Variants of a minibinder against Caenorhabditis CBR-MIF-4

The starting design is an 83-residue minibinder that lays its third and fourth helices across a mostly helical face of the Caenorhabditis protein CBR-MIF-4. All the complexes are modelled, and the binding outcomes are predicted from them rather than measured.

Target: MQIVRIQTNIRAADVPEKLEQDVSYGLSVVMEMPSDKFVVIVEPAVRIRIGFEAKETTVAVVQFQTTRPSPRTENDIYAKKLTSILCDQLKLDSSRIFISFDFRDAKSFATQGKTIASLYE

Starting binder: GLVDEIIEEIMGLEDFPEEDLAELYERYLSLFEDDEDALYDFAHAVEKRISELGLGPADERHIVEVLLAVVREVRRRIRARQQ

The two are predicted to dock like this:
């Protein structure tokens, strides 16, 4: 189970309608999981500042939570694909995309009224 | 195009017997020549195209699961050749 939260200071009107779906499909392939294992949240028009940069510099910040432990080499693959999708869909340079990978134990995620850990019993 | 051709091939399989999947594995391996990124980009395009067919959730999921099984095996073979 994955929850992907994408925050950007790009205007809502400029975020493609199918961004959430496209992200789900791209991650589905590189993680080898059906796309219904992904919850994608897109928050446009968020106030974001990177240190000394001027206001209005566009950026995307991603929080990627997963119950599947991944070594650094797999996270590099996921980051590459996700960055490629966001660069293409949001018209950003790769340097404007920041991704946080957060592993959560299966007992710390729930769906259908049960923890992920309990669904595998 | 090639994406549509692959989708039709997957949809034409009734039971996905091991022999038919093996032919798909060999075809996809020859197309990507040890290039994982190309494999991922192609499979991503296939999954997007599947979603546009209006098949309903159960049928779409089944076809996508076959696609992902192909990706998994082709990725495994690409990595084995690079060892």
């Amino acid at each position: 189970m994955q929850i992907v939260r994408i925050q950007t200071n790009i205007r809502a009107a400029d975020v493609p309608e199918k961004l959430e779906q496209d992200v789900s499909y791209g991650l589905s392939v590189v993680m080898e999981m059906p796309s219904d294992k992904f919850v994608v949240i897109v928050e446009p028009a968020v106030r974001i500042r990177i240190g000394f940069e001027a206001k209005e510099t566009t950026v995307a910040v991603v929080q990627f939570q997963t119950t599947r432990p991944s070594p650094r080499t797999e996270n590099d693959i996921y980051a590459k694909k996700l960055t490629s999708i966001l660069c293409d869909q949001l018209k950003l340079d790769s340097s404007r995309i920041f991704i946080s990978f957060d592993f959560r134990d299966a007992k710390s995620f729930a769906t259908q009224g049960k923890t992920i850990a309990s669904l595998y019993e | 195009g090639l994406v549509d051709e692959i989708i039709e091939e997957i949809m034409g399989l009734e039971d996905f017997p091991e022999e038919d999947l093996a032919e798909l594995y060999e075809r996809y391996l020859s197309l990507f020549e040890d290039d994982e990124d190309a494999l991922y980009d192609f499979a991503h395009a296939v999954e997007k195209r599947i979603s546009e067919l209006g098949l309903g959730p159960a049928d779409e999921r089944h076809i996508v699961e076959v696609l992902l099984a192909v990706v998994r095996e082709v990725r495994r073979r690409i990595r084995a050749r690079q060892q």

Binder helix 3 runs over target Y25, G26, V29 and V30, with salt bridges to target D22, K80 and K81. Helix 4 covers the target loop from E32 to P34. Below, target residues are labelled as such, and all others are the binder's.

1. The first mutant combines Y40F, L68H and R75I. Y40 rests on target V29, V30 and I77, and L68 on target M33 and P34, while R75 pairs with target E32 and E74. As far as predicted binding goes, the combination is severely detrimental. No reliable pose emerges, perhaps because it sacrifices both a hydrophobic contact and salt bridges.

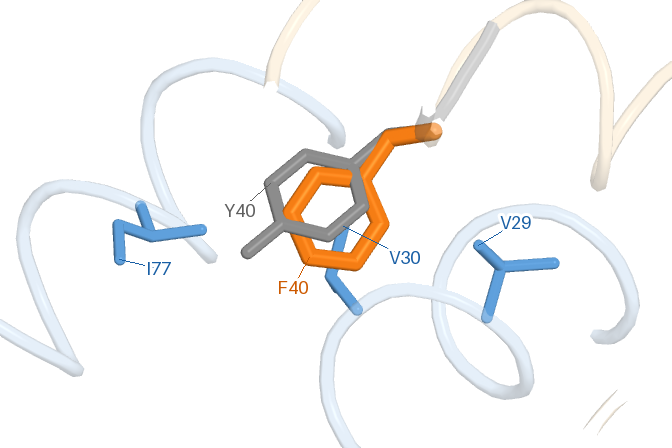
Y40F overlaid on the earlier pose beside target V29, V30 and I77, with the old side chain gray, the new orange and target residues blue. These views use one predicted model apiece and draw its polar contacts as dashes; a bond that most other predictions lack is treated as absent in the text.

2. Next come H44E and R61K. H44 nestles among target Y25, G26, K81 and I85, hydrogen-bonding to target D22, G26 and K81; R61 touches target P34 and pairs with target D36. Predicted binding is weaker than the starting design's. E44 forms a salt bridge to target K81 but loses the histidine's hydrogen-bond network, and K61 finds no lasting partner. Either loss could be responsible.

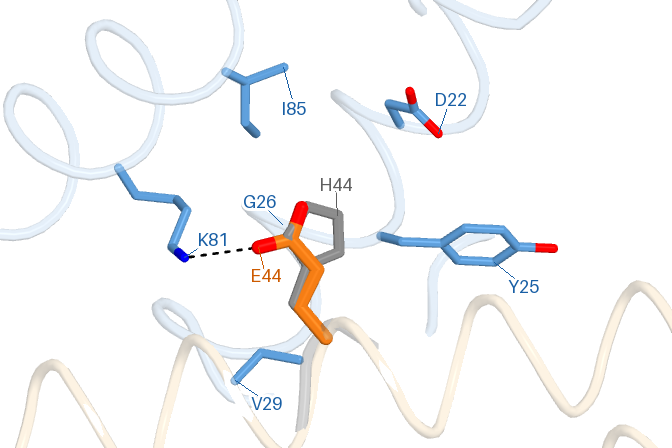
H44E with target D22, Y25, G26 and K81.

3. E60F and R61V alter neighbours on helix 4, where E60 grazes target Y25 and R61 meets target P34 and D36. The computed verdict is greatly reduced binding. Docking becomes uncertain, possibly because valine has neither arginine's reach nor its charge.

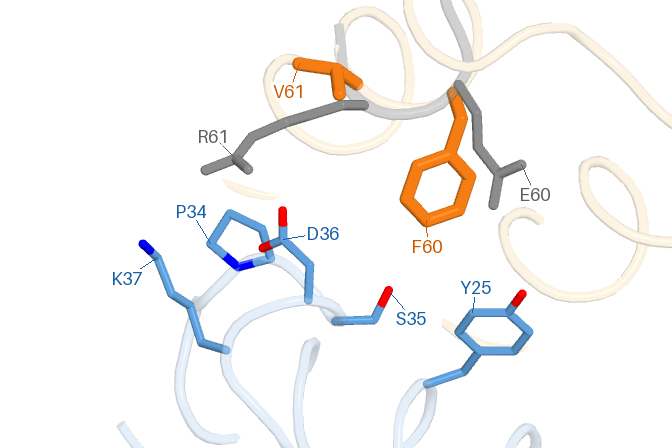
E60F and R61V on the earlier pose, with target Y25, P34 and D36.

4. E47D shortens a side chain that lies against target Y25 and hydrogen-bonds to target S28, while R79I replaces a partner of target E74. The pair is predicted to be strongly detrimental. There is no trustworthy pose, but aspartate may fall short of the serine, and isoleucine cannot form a salt bridge.

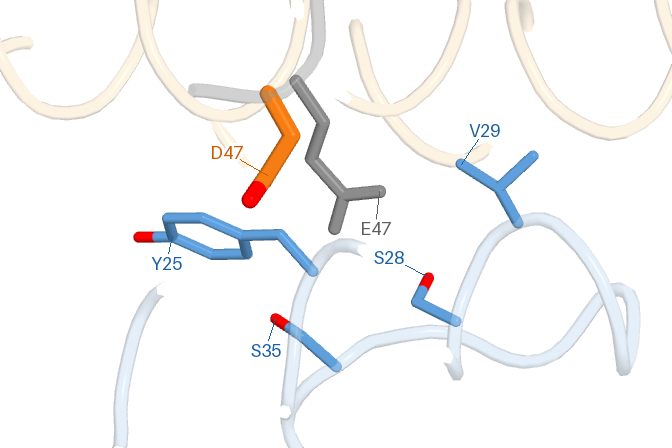
E47D on the earlier pose, with target Y25 and S28.

5. This mutant carries Y40F, E47Y and L67M. Y40 covers target V29, V30 and I77, E47 meets target Y25 and S28, and L67 has no regular contact. Modelled binding is on par with the start, which stays the best design so far. F40 covers the same patch, Y47 additionally reaches target V29 and S35, and M67 stays unengaged. Packing lost at K48 and L68 may cancel those gains.

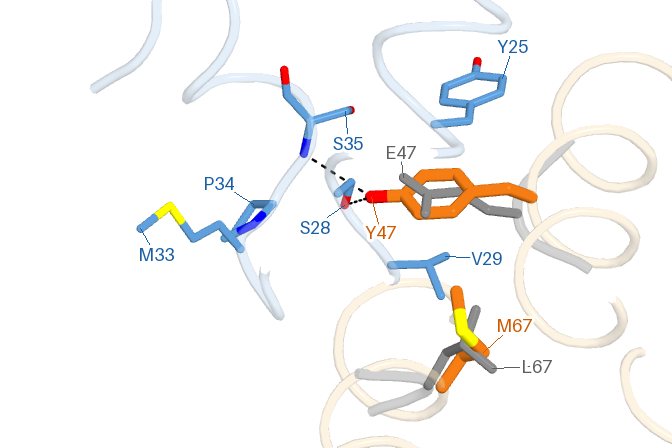
E47Y and L67M with target Y25, S28, V29 and S35.

6. R61W and R72H replace arginines paired with target D36 and E32, respectively. The predicted verdict is sharply reduced binding. The binder cannot be placed with confidence, which suggests that aromatic rings substitute poorly for positive charge along this acidic stretch.

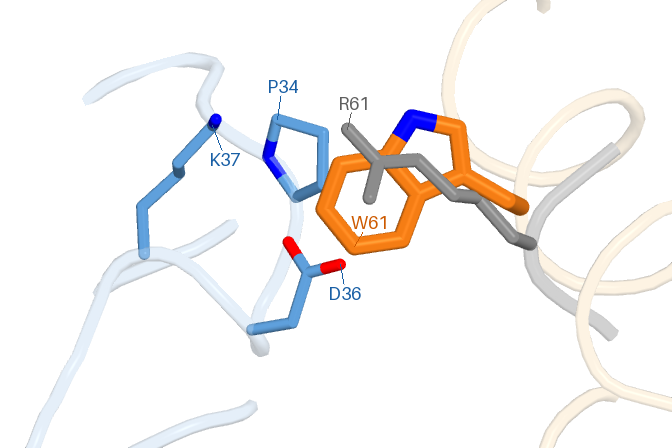
R61W on the earlier pose, with target P34, D36 and K37.

7. Here R72H, at the contact with target E32, accompanies V71E, at a valine brushing target V29 and E32. For modelled binding, this is highly detrimental. The new contacts are uncertain, but removing a positive charge and adding a negative one near target E32 probably causes repulsion.

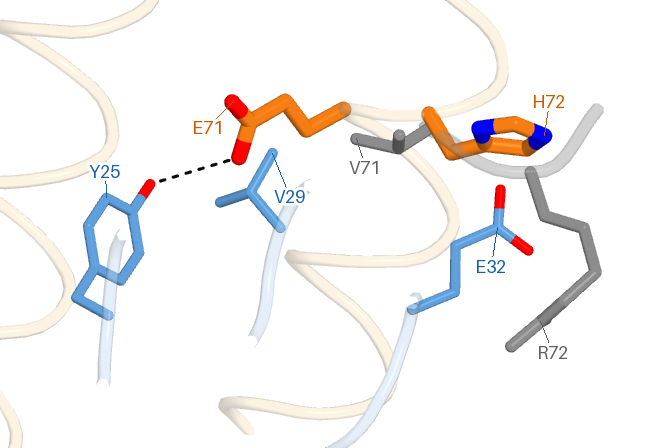
R72H and V71E with target Y25, V29 and E32.

8. D41W, H44I and L68Q change a partner of target K81, the histidine bonded to target D22, G26 and K81, and the leucine over target M33 and P34. Binding is expected to be far weaker than the start's. No dependable pose results; two polar contacts turn hydrophobic and a hydrophobic one turns polar, so any of them could contribute.

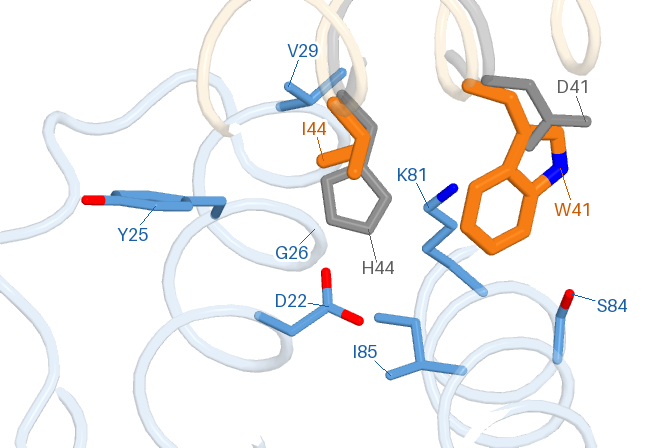
H44I and D41W on the earlier pose, with target D22, G26, K81 and I85.

9. Y40F, over target V29, V30 and I77, now joins S51H, at a serine touching target Y25. The computed verdict is improved binding, and both swaps are carried forward. Each new residue keeps its predecessor's partners. Histidine may offer the target tyrosine more surface, and phenylalanine may suit the nonpolar patch, but their effects cannot be separated.

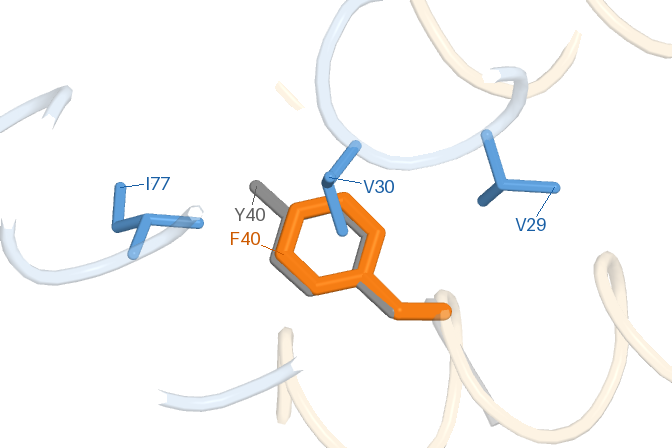
Y40F with target V29, V30 and I77.

10. F40S removes the ring from target V29, V30 and I77, and K48R replaces a lysine that pairs with target D22 and leans on target Y25. In the prediction, the pair is beneficial, and both are kept. S40 makes only glancing contact, while R48 retains the lysine's partners. L68 and R75 gain contacts with target V29, though R75 lets go of target E74. Arginine's flat, charged end or this resettling may outweigh the lost packing.

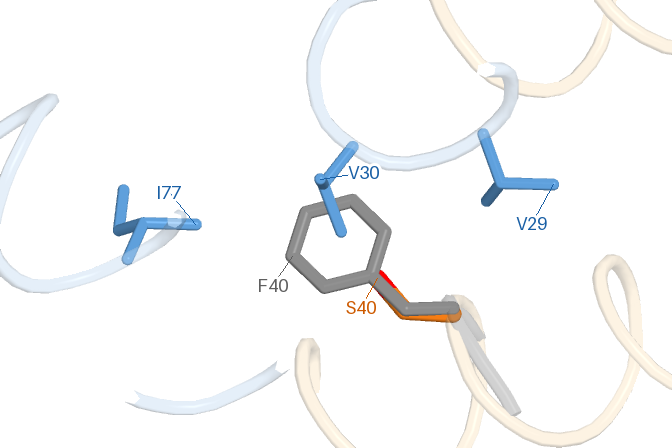
F40S with target V29, V30 and I77.

11. A43M and L68I both alter residues lying on target V29; L68 also touches target M33 and P34. Predicted binding is much weaker than that of the best design so far. The pose is unresolved, but a longer side chain at 43 or a β-branched one at 68 might spoil a close fit.

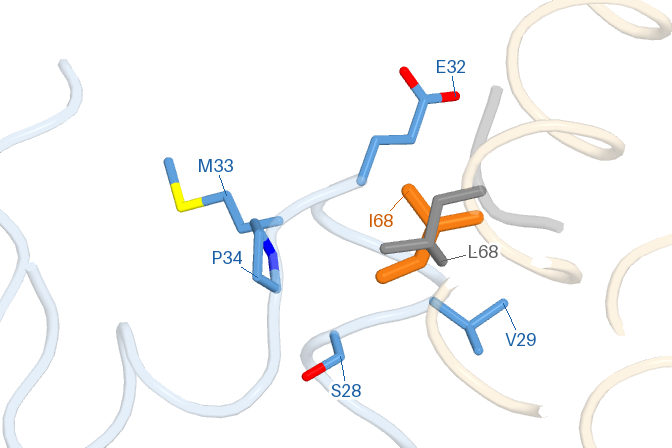
L68I with target V29, M33 and P34.

12. S40F comes with D59R and L67M. S40 only skims target V29, V30 and K81, and neither D59 nor L67 has a consistent partner. The modelled verdict is improved binding, so all three enter the best design so far. F40 again covers target V29, V30 and I77, M67 grazes target V29, and R59 stays free. E65 now meets target P34, and R75 trades its backbone bond to target V29 for a salt bridge to target E74. Restored hydrophobic packing is plausible as a cause, though it is not isolated.

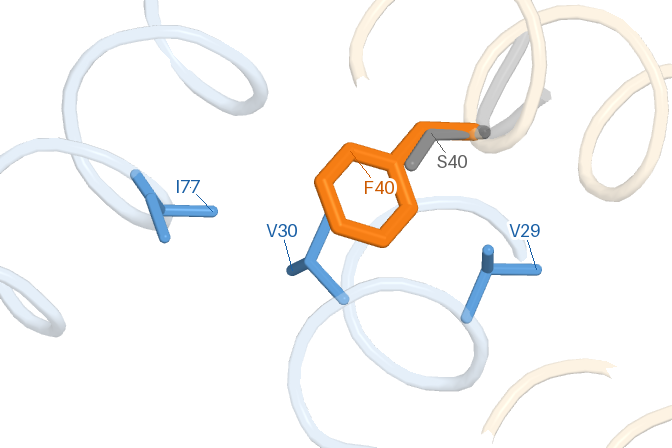
S40F with target V29, V30 and I77.

13. E36Y and V71L enlarge residues that just reach target I77 and V29, respectively. As far as computed binding goes, they are very detrimental. No convincing arrangement is found; light contact may not mean there is room to spare.

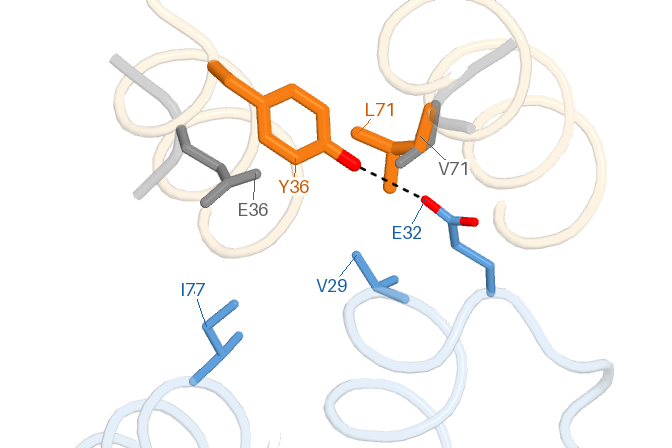
V71L and E36Y with target V29, E32 and I77.

14. F40H, D41V and L68F change the ring on target V29, V30 and I77, the acid paired with target K81, and the leucine on target V29 and M33. Expected binding falls far below that of the best design so far. Without a credible pose, added polarity at 40, the missing salt bridge and crowding at 68 all remain possible causes.

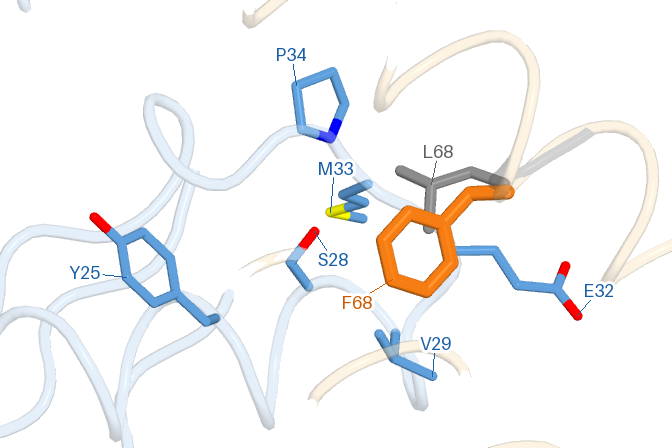
L68F on the earlier pose, with target V29, M33 and P34.

15. E36A trims a residue at the edge of target I77, and R48M replaces the arginine on target D22 and Y25. The predicted verdict is reduced binding. A36 makes no stable contact, while M48 still touches both partners but cannot form the salt bridge. That charge pair probably matters, since new contacts elsewhere, including E52 with target K18, do not compensate.

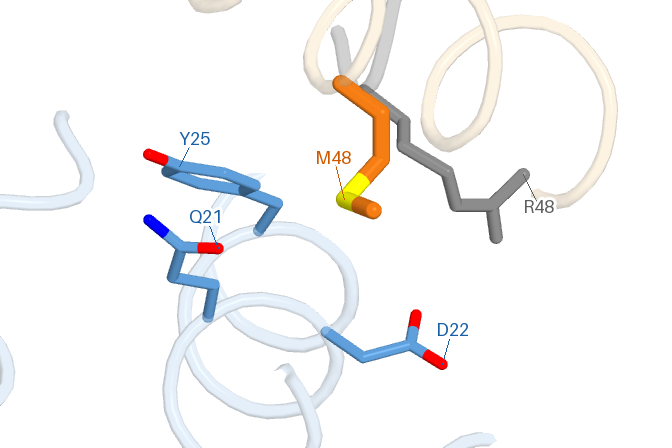
R48M with target Q21, D22 and Y25.

16. H44E and E47L replace the histidine bonded to target D22, G26 and K81 and the glutamate bonded to target S28. The effect on predicted binding is heavily detrimental. Unlike mutant 2, which also carries H44E, this one has no well-defined pose. Disturbing both sets of hydrogen bonds may be the reason, although the backgrounds differ too.

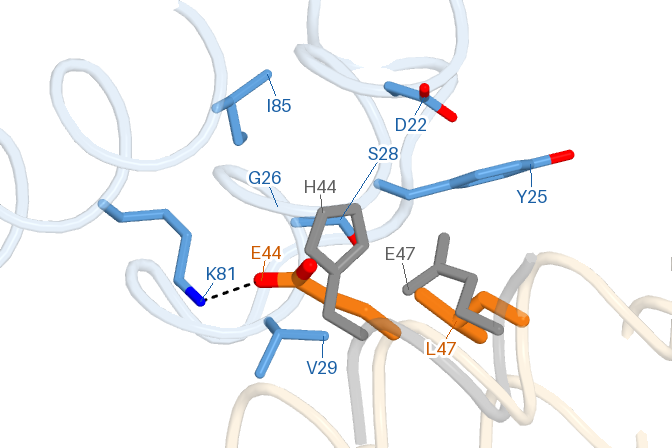
H44E and E47L with target D22, Y25, S28 and K81.

The overall best is mutant 12, which differs from the start by Y40F, K48R, S51H, D59R and L67M. Its interface is confidently modelled, and its predicted binding is far better than the start's.

Final binder: GLVDEIIEEIMGLEDFPEEDLAELYERYLSLFEDDEDALFDFAHAVERRIHELGLGPARERHIVEVMLAVVREVRRRIRARQQ

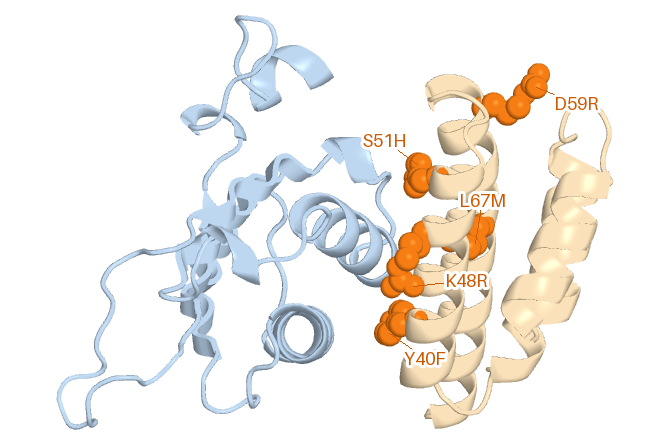
The final complex, with the target pale blue, the binder pale orange and side chains that differ from the start as orange spheres.

Against this target, the predictions favor a snug hydrophobic centre ringed by complementary charges. On helix 3, that means a hydrogen-bonding histidine at 44, a positive side chain at 48 for target D22, and acids at 37 and 41 for target K80 and K81. Position 47 appears to need a polar group that reaches target S28, with histidine at 51 alongside on target Y25. Phenylalanine at 40 suits target V29, V30 and I77, though serine is tolerated in company with R48. On helix 4, the predictions favor leucine at 68 and arginines at 61, 72 and 75, facing target D36, E32 and E74.

They disfavor stripping those charges, adding acid near target E32, and enlarging or reshaping positions 43, 68 and 71 around target V29. Because every mutant combines swaps, these preferences for individual positions remain inferences.